# Mutating a minibinder against an excisionase-family DNA-binding domain

The binder covers a surface where a short strand meets a loop and a helix, and where exposed hydrophobic side chains lie among charged ones. This surface belongs to an excisionase-family DNA-binding domain-containing protein from Micromonosporaceae. The binder is a 66-residue minibinder that lays two helices across it.

Target sequence: MKTDRPAGHPQRFYTVAEAAQLLRTCDMTLYRSIRAGEFPAIRIRGRYVVPAKAIDAMEAEALTNGLVDVADYCPRSVA

Starting binder: PSPAARAALIAEILEEIEWNEEVYEELTKLYRRLERMGASARMMRIVRETLEEVRETLRELRRELA

A model of the two together, with the target as the first chain:
Amino acid sequence: MKTDRPAGHPQRFYTVAEAAQLLRTCDMTLYRSIRAGEFPAIRIRGRYVVPAKAIDAMEAEALTNGLVDVADYCPRSVA
Amino acid sequence: PSPAARAALIAEILEEIEWNEEVYEELTKLYRRLERMGASARMMRIVRETLEEVRETLRELRRELA
Repeated sequence: MKTDRPAGHPQRFYTVAEAAQLLRTCDMTLYRSIRAGEFPAIRIRGRYVVPAKAIDAMEAEALTNGLVDVADYCPRSVA
Repeated sequence: PSPAARAALIAEILEEIEWNEEVYEELTKLYRRLERMGASARMMRIVRETLEEVRETLRELRRELA
């Protein structure tokens, strides 16, 4: 199911299910992080969606650095 | 195009505006939350860039109504 966005000029967002599939983790891991406020998700019309750029960056950094459990990607850090 | 077809197109544009306005509001809340948590500069930049993309989309949609 789409995010109920009409056709036209879509913003690239993934559902939680899509993000979990891309990051090779389960939905429950992501929902736990979202509930903790530790994942970049927003809630639109009763559903959580994640900016695609955030997911793409997580994938790219894991490949580049040879790190890392994706669940660790949103720990707080000093800016 | 018929008046009915034009009205249907306008309704679709208005719905996209509504959705993008809701997205913008929620992304702003996310940005503030991540800022309070001390999220990385990279994550803050990603959210800011997504906010800018939504703003540009809104400007384009509003121009289509003109």

All structures and effects on binding described here are computed, not measured.

At the start, the binder's first helix lies along target I42, I44 and R45, while its second crosses target P51, K53, A54 and A57. Each mutant is built on the running best and compared with it. Mutations always refer to the binder, and target residues are labelled as such.

## E15D, R42M and E53D

Together, E15D, R42M and E53D make the binder a better predicted partner for the target. The shorter acids keep their salt bridges, D15 in the first helix with target R45 and D53 in the second with target K53. M42, also in the second helix, replaces a salt bridge to target E61 with packing against the same residue. Aspartate has less flexibility to lose on binding than glutamate, which may help, but no single mutation can take the credit. This mutant becomes the running best.

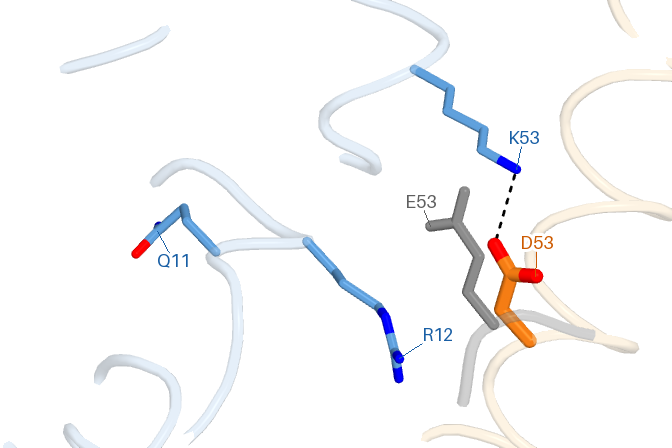
E53D near target Q11, R12 and K53, with the old side chain in gray, the new one in orange and target residues in blue. In every panel, a dashed line is a polar contact in that particular model; only those that persist from model to model count as bonds in the text.

## E22A and R33Q

With E22A and R33Q, the modelled complex weakens. In the first helix, E22 rests against target I44 and pairs with target R45, whereas alanine has no charge and only grazes I44. The salt bridge from D15 to target R45 also goes, although V54 gains contact with target Q11. Q33 gives up a faint touch on target A41. Losing both acidic partners of that arginine may contribute, and the mutant is set aside.

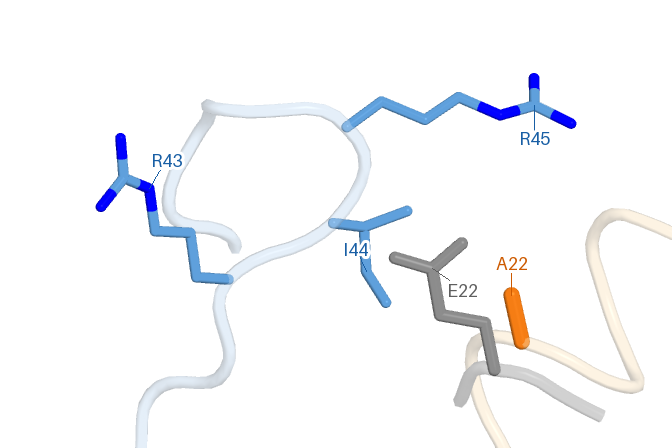
E22A beside target R43, I44 and R45.

## L27M and M42A

The binder bearing L27M and M42A is predicted to stick about as well as the running best. In the first helix, flexible M27 preserves leucine's contacts with target F13 and I42 and also reaches target P51. A42 is too short to hold target E61. A gain may offset a loss, or both changes may matter little. Neither is kept.

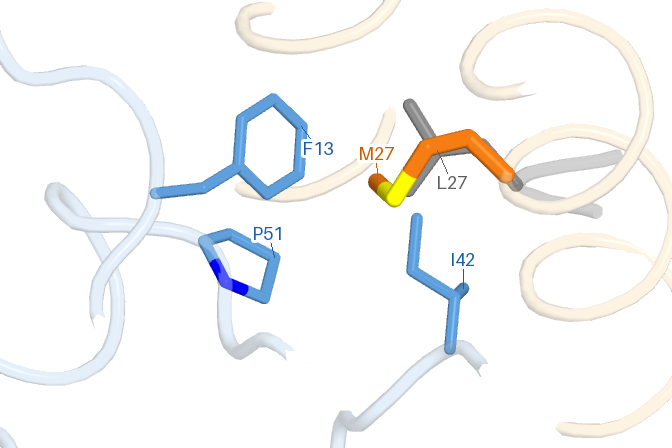
L27M among target F13, I42 and P51.

## E18I, L30R and R33H

Introducing E18I, L30R and R33H makes predicted binding far worse. L30, in the first helix, covers target P40 and I42. Arginine keeps the I42 contact and hydrogen-bonds to the backbone of target A41, but leaves the proline. Putting a charge on this hydrophobic patch is a plausible cost, since the other mutations alter little: position 18 still skims target R45, and H33 loses a marginal contact with target A41. The running best stands.

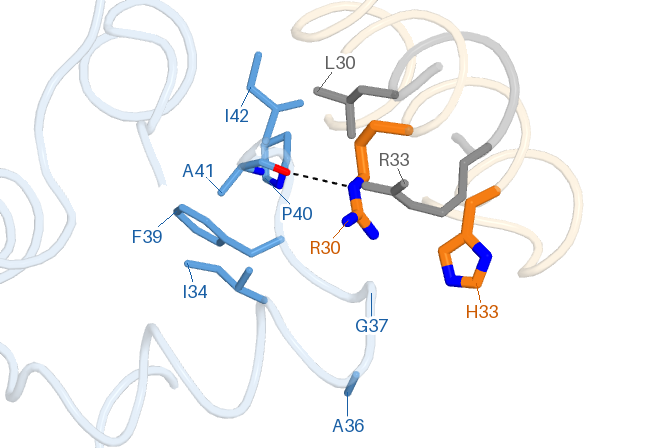
L30R and R33H near target P40, A41 and I42.

## E22Q and R36N

After E22Q and R36N, the modelled complex holds much as before. Q22 loses the salt bridge and only brushes target I44 and R45, while position 36 stays clear of the target. Elsewhere, T57 gains a hydrogen bond to target Q11. The E22 salt bridge thus appears dispensable here, so its loss alone probably does not explain the E22A mutant. These mutations are not carried forward.

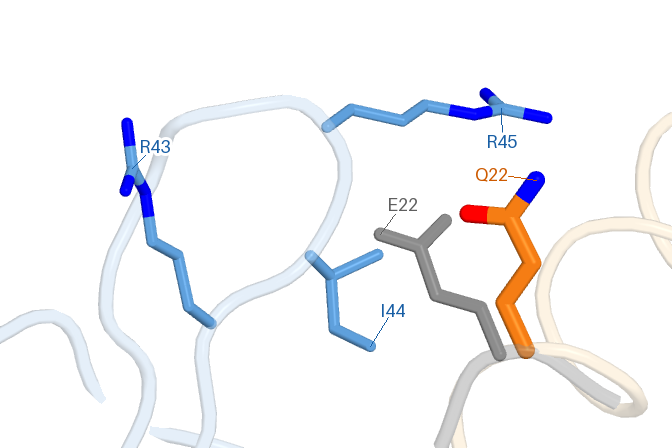
E22Q alongside target R43, I44 and R45.

## L30F and D53E

The binder carrying L30F and D53E is expected to hold the target less well than the running best. F30 covers target P40 and I42, as leucine does. Restoring glutamate at 53 keeps the salt bridge to target K53 and adds one to target R12, and the binder changes position. The rigid ring may fit less comfortably, but the contacts do not explain the decline. L30 and D53 stay.

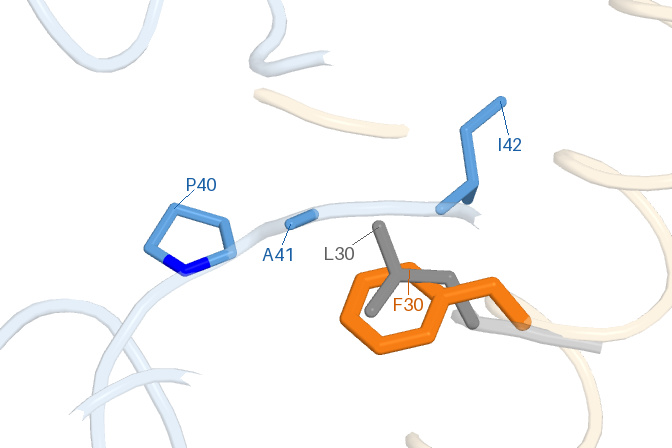
L30F over target P40, A41 and I42.

## T50I and L61Q

T50I and L61Q lower the binder's predicted affinity. In the second helix, T50 sits against target F13 and P51. The larger isoleucine keeps P51 but exchanges F13 for target K53, and Q61 loses a light touch on target H9. The binder moves, and D15 parts from target R45. There may be little spare room at position 50, though the mutations are not tested separately. Both are dropped.

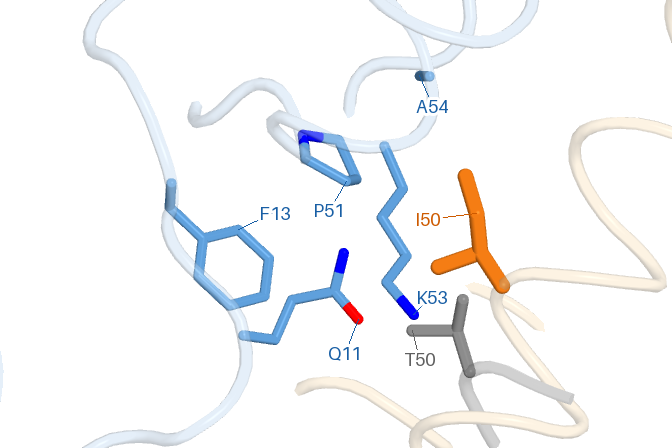
T50I near target F13, P51, K53 and A54.

## E22W and M42K

Owing to E22W and M42K, the predicted complex weakens sharply. The binder cannot be placed reliably, so there are no new contacts to interpret. Tryptophan removes the acid facing target R45 and adds considerable bulk beside target I44. Lysine restores a positive charge at 42, where methionine meets target E61. Since the starting design accommodates arginine there, the tryptophan is the likelier problem, but this remains an inference. The running best is unchanged.

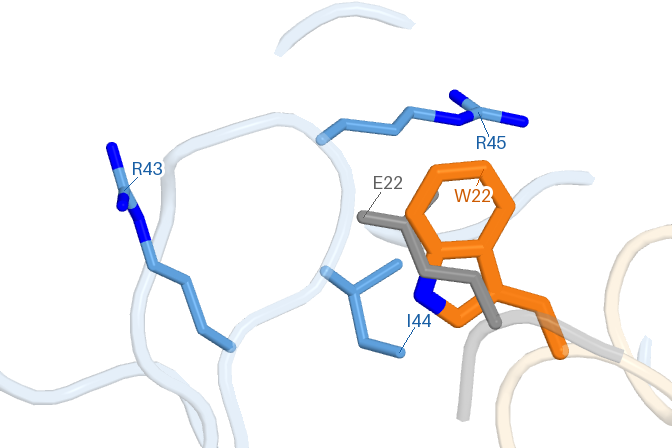
E22W with target R43, I44 and R45.

## V23A, E52A and T57S

The binder with V23A, E52A and T57S is predicted to bind about as well as the running best. V23, in the first helix, nestles among target F13, I42 and I44, whereas alanine only just reaches the isoleucines. E22 also loses its bridge to target R45, and E26 its contact with target I44. Position 52 remains off the interface, and S57 preserves threonine's hydrogen bond to target R12. The contacts do not reveal why thinner packing costs so little. None of these mutations is kept.

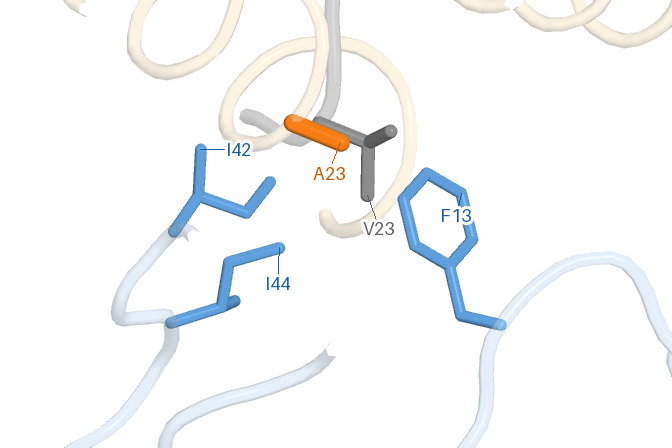
V23A facing target F13, I42 and I44.

## E18K and E49V

E18K and E49V improve predicted binding. K18, like the glutamate before it, only skims target R45. In the second helix, E49 hardly reaches target K53 in the running best, but valine packs against it, presumably along the lysine's hydrocarbon stem.

The binder settles into a new position, with W19 meeting target V49, L34 meeting target G37 and M42 meeting target L63. In exchange, D15 leaves target R45, I46 leaves target K53 and T50 leaves target F13. The new nonpolar contacts may outweigh those losses, although neither mutation is isolated. This mutant becomes the running best.

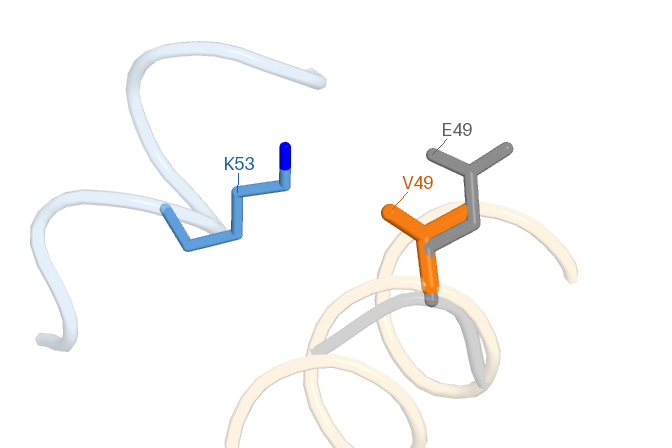
E49V beside target K53, with the old binder laid onto the new pose.

## A39K and T57S

With A39K and T57S, the modelled complex becomes much weaker. A39, in the loop between the helices, lies at the edge of target G37. Lysine also brushes target A36 and E38 but forms no salt bridge. Position 57 swaps a faint contact with target R12 for one with target Q11. The binder shifts, gaining a bridge from D53 to target K53 but losing the recently acquired contacts of W19, L34 and M42. Because T57S appears in an earlier neutral mutant, the lysine is the stronger suspect. Both are discarded.

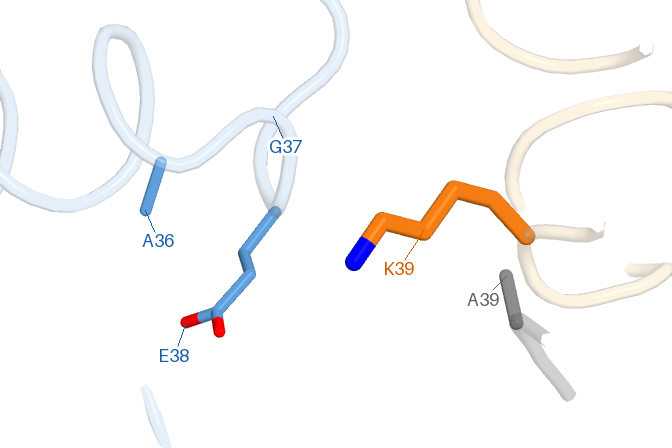
A39K near target A36, G37 and E38.

## M43F and E60D

The binder bearing M43F and E60D is predicted to stick far less well than the running best. M43, early in the second helix, lies against target E38, and phenylalanine extends this contact to target P40 and M58. Position 60 stays off the target. However, L34 loses target G37, T50 loses target A54, and binder R45 loses its salt bridge to target E61. The ring may gain its own contacts at its neighbours' expense. The mutant is set aside.

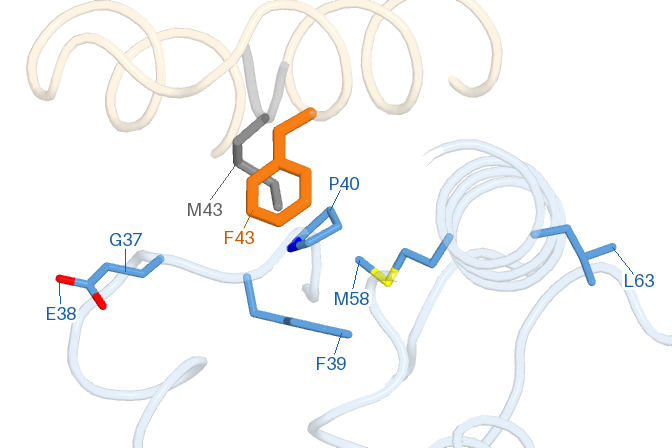
M43F among target E38, P40 and M58.

## E16D, K18R and L61Y

E16D, K18R and L61Y greatly reduce predicted binding. D16 forms salt bridges with target K2 and R5, and Y61 lies against target R5 and H9, hydrogen-bonding to the histidine. Neither position holds the target in the running best. T57 gains a hydrogen bond to target Q11, while R18 still only skims target R45. These gains do not explain the result, though contacts with a possibly flexible N-terminus may be worth little. Nothing is carried forward.

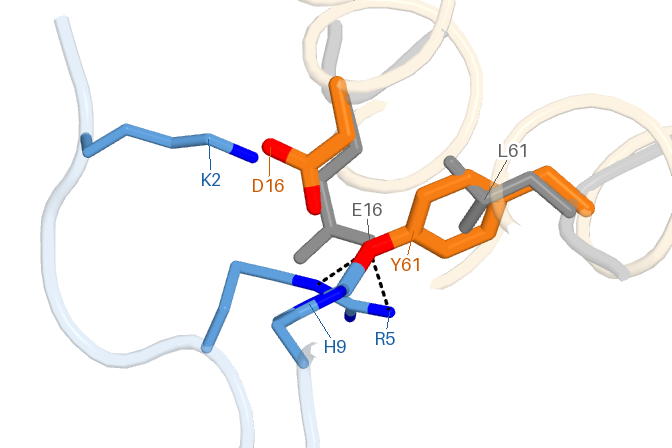
E16D and L61Y near target K2, R5 and H9, with the old binder laid onto the new pose.

## K18R, M43F and L61Y

When K18R, M43F and L61Y are combined, the computed complex weakens greatly. R18 remains marginal, and this time Y61 finds no lasting partner. F43 leaves target E38 for target P40 and M58. The binder moves, separating W19 from target V49, L34 from target G37 and M42 from target L63. Crowding by the ring would fit, but the other two mutations also share an unfavorable mutant. The running best remains.

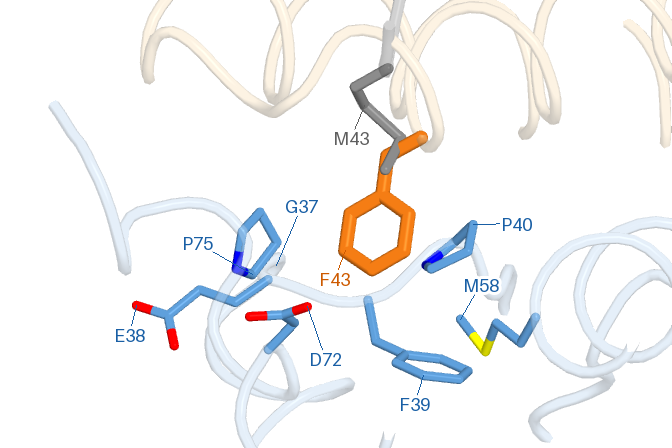
M43F near target E38, P40 and M58.

## V23Q and R45D

The binder carrying V23Q and R45D is expected to bind far worse than the running best. Q23 keeps target F13 and I44 and hydrogen-bonds to target R12, but loses target I42. In the second helix, R45D replaces the salt-bridge partner of target E61 with a like charge. The repositioned binder gains contacts through N20, L27 and R33, yet W19, L34 and M42 again lose theirs with target V49, G37 and L63. Either a polar group in the hydrophobic patch or the charge reversal could be responsible. Both mutations are dropped.

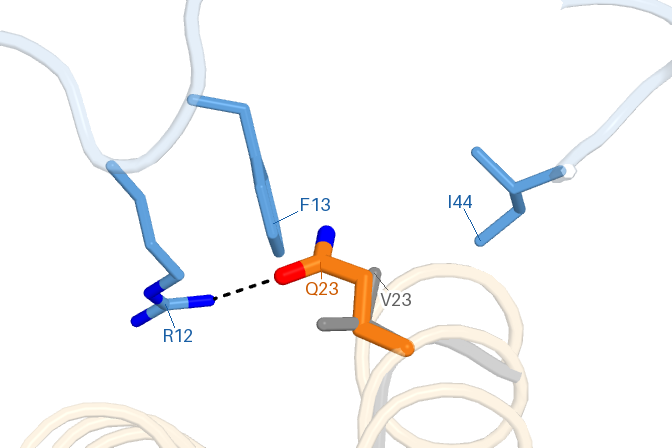
V23Q with target R12, F13 and I44, with the old binder laid onto the new pose.

## M43F and V49D

M43F and V49D make predicted binding much worse. F43 spreads from target E38 onto target F39 and P40. D49 touches target K53, as valine does, without forming a salt bridge. The binder shifts, so that I46 and D53 engage target K53 and T50 regains target F13, while the same contacts of W19, L34 and M42 disappear. Every mutant containing F43 fares badly, which implicates the ring even though it is never tested alone. This mutant is not kept.

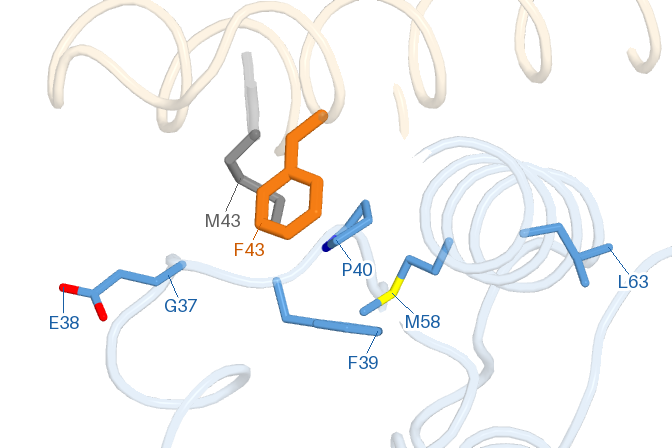
M43F against target E38, F39 and P40.

## What this target wants from a binder

The best design overall carries E15D, E18K, R42M, E49V and E53D. It is predicted to bind far better than the start, and its interface is modelled with confidence.

Final binder: PSPAARAALIAEILDEIKWNEEVYEELTKLYRRLERMGASAMMMRIVRVTLEDVRETLRELRRELA

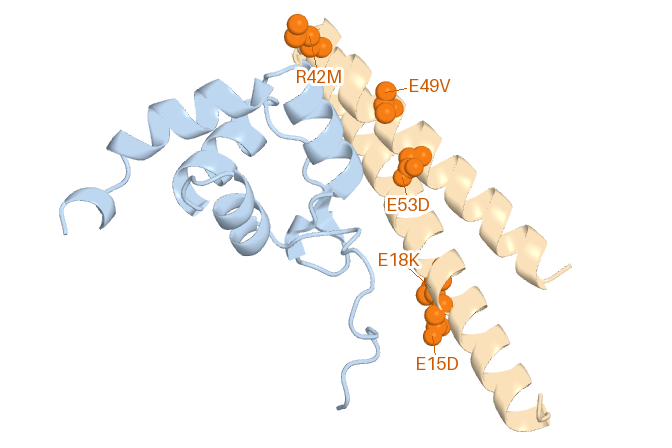
The whole final complex, with the target in pale blue, the binder in pale orange and the side chains that differ from the start as orange spheres.

The predictions favor a largely nonpolar face on the first helix. W19, V23, L27 and L30 together cover target F13, P40, I42, I44 and V49, with E26 alongside, while L34 and M37 reach target G37. Alanine at 23 and methionine at 27 appear tolerated, but leucine is the preferred choice at 30.

On the second helix, the predictions favor flexible methionines at 42 and 43, facing target L63 and E38. They also favor compact side chains further along: I46 against target P40, A54, A57 and M58, T50 against target P51 and A54, and V49 and D53 against target K53. Complementary charges flank this core, with binder R45 pairing with target E61 and the more replaceable E22 with target R45.

The predictions argue against aromatic rings at 22, 30 and 43, added bulk at 39 and 50, glutamine at 23, arginine at 30 and acids at 45 and 49, although each is tested only alongside other mutations. Extra salt bridges and contacts with the target's N-terminus are no guarantee of improvement. The favored design keeps modestly sized nonpolar side chains seated across the target's strand, loop and helix at once.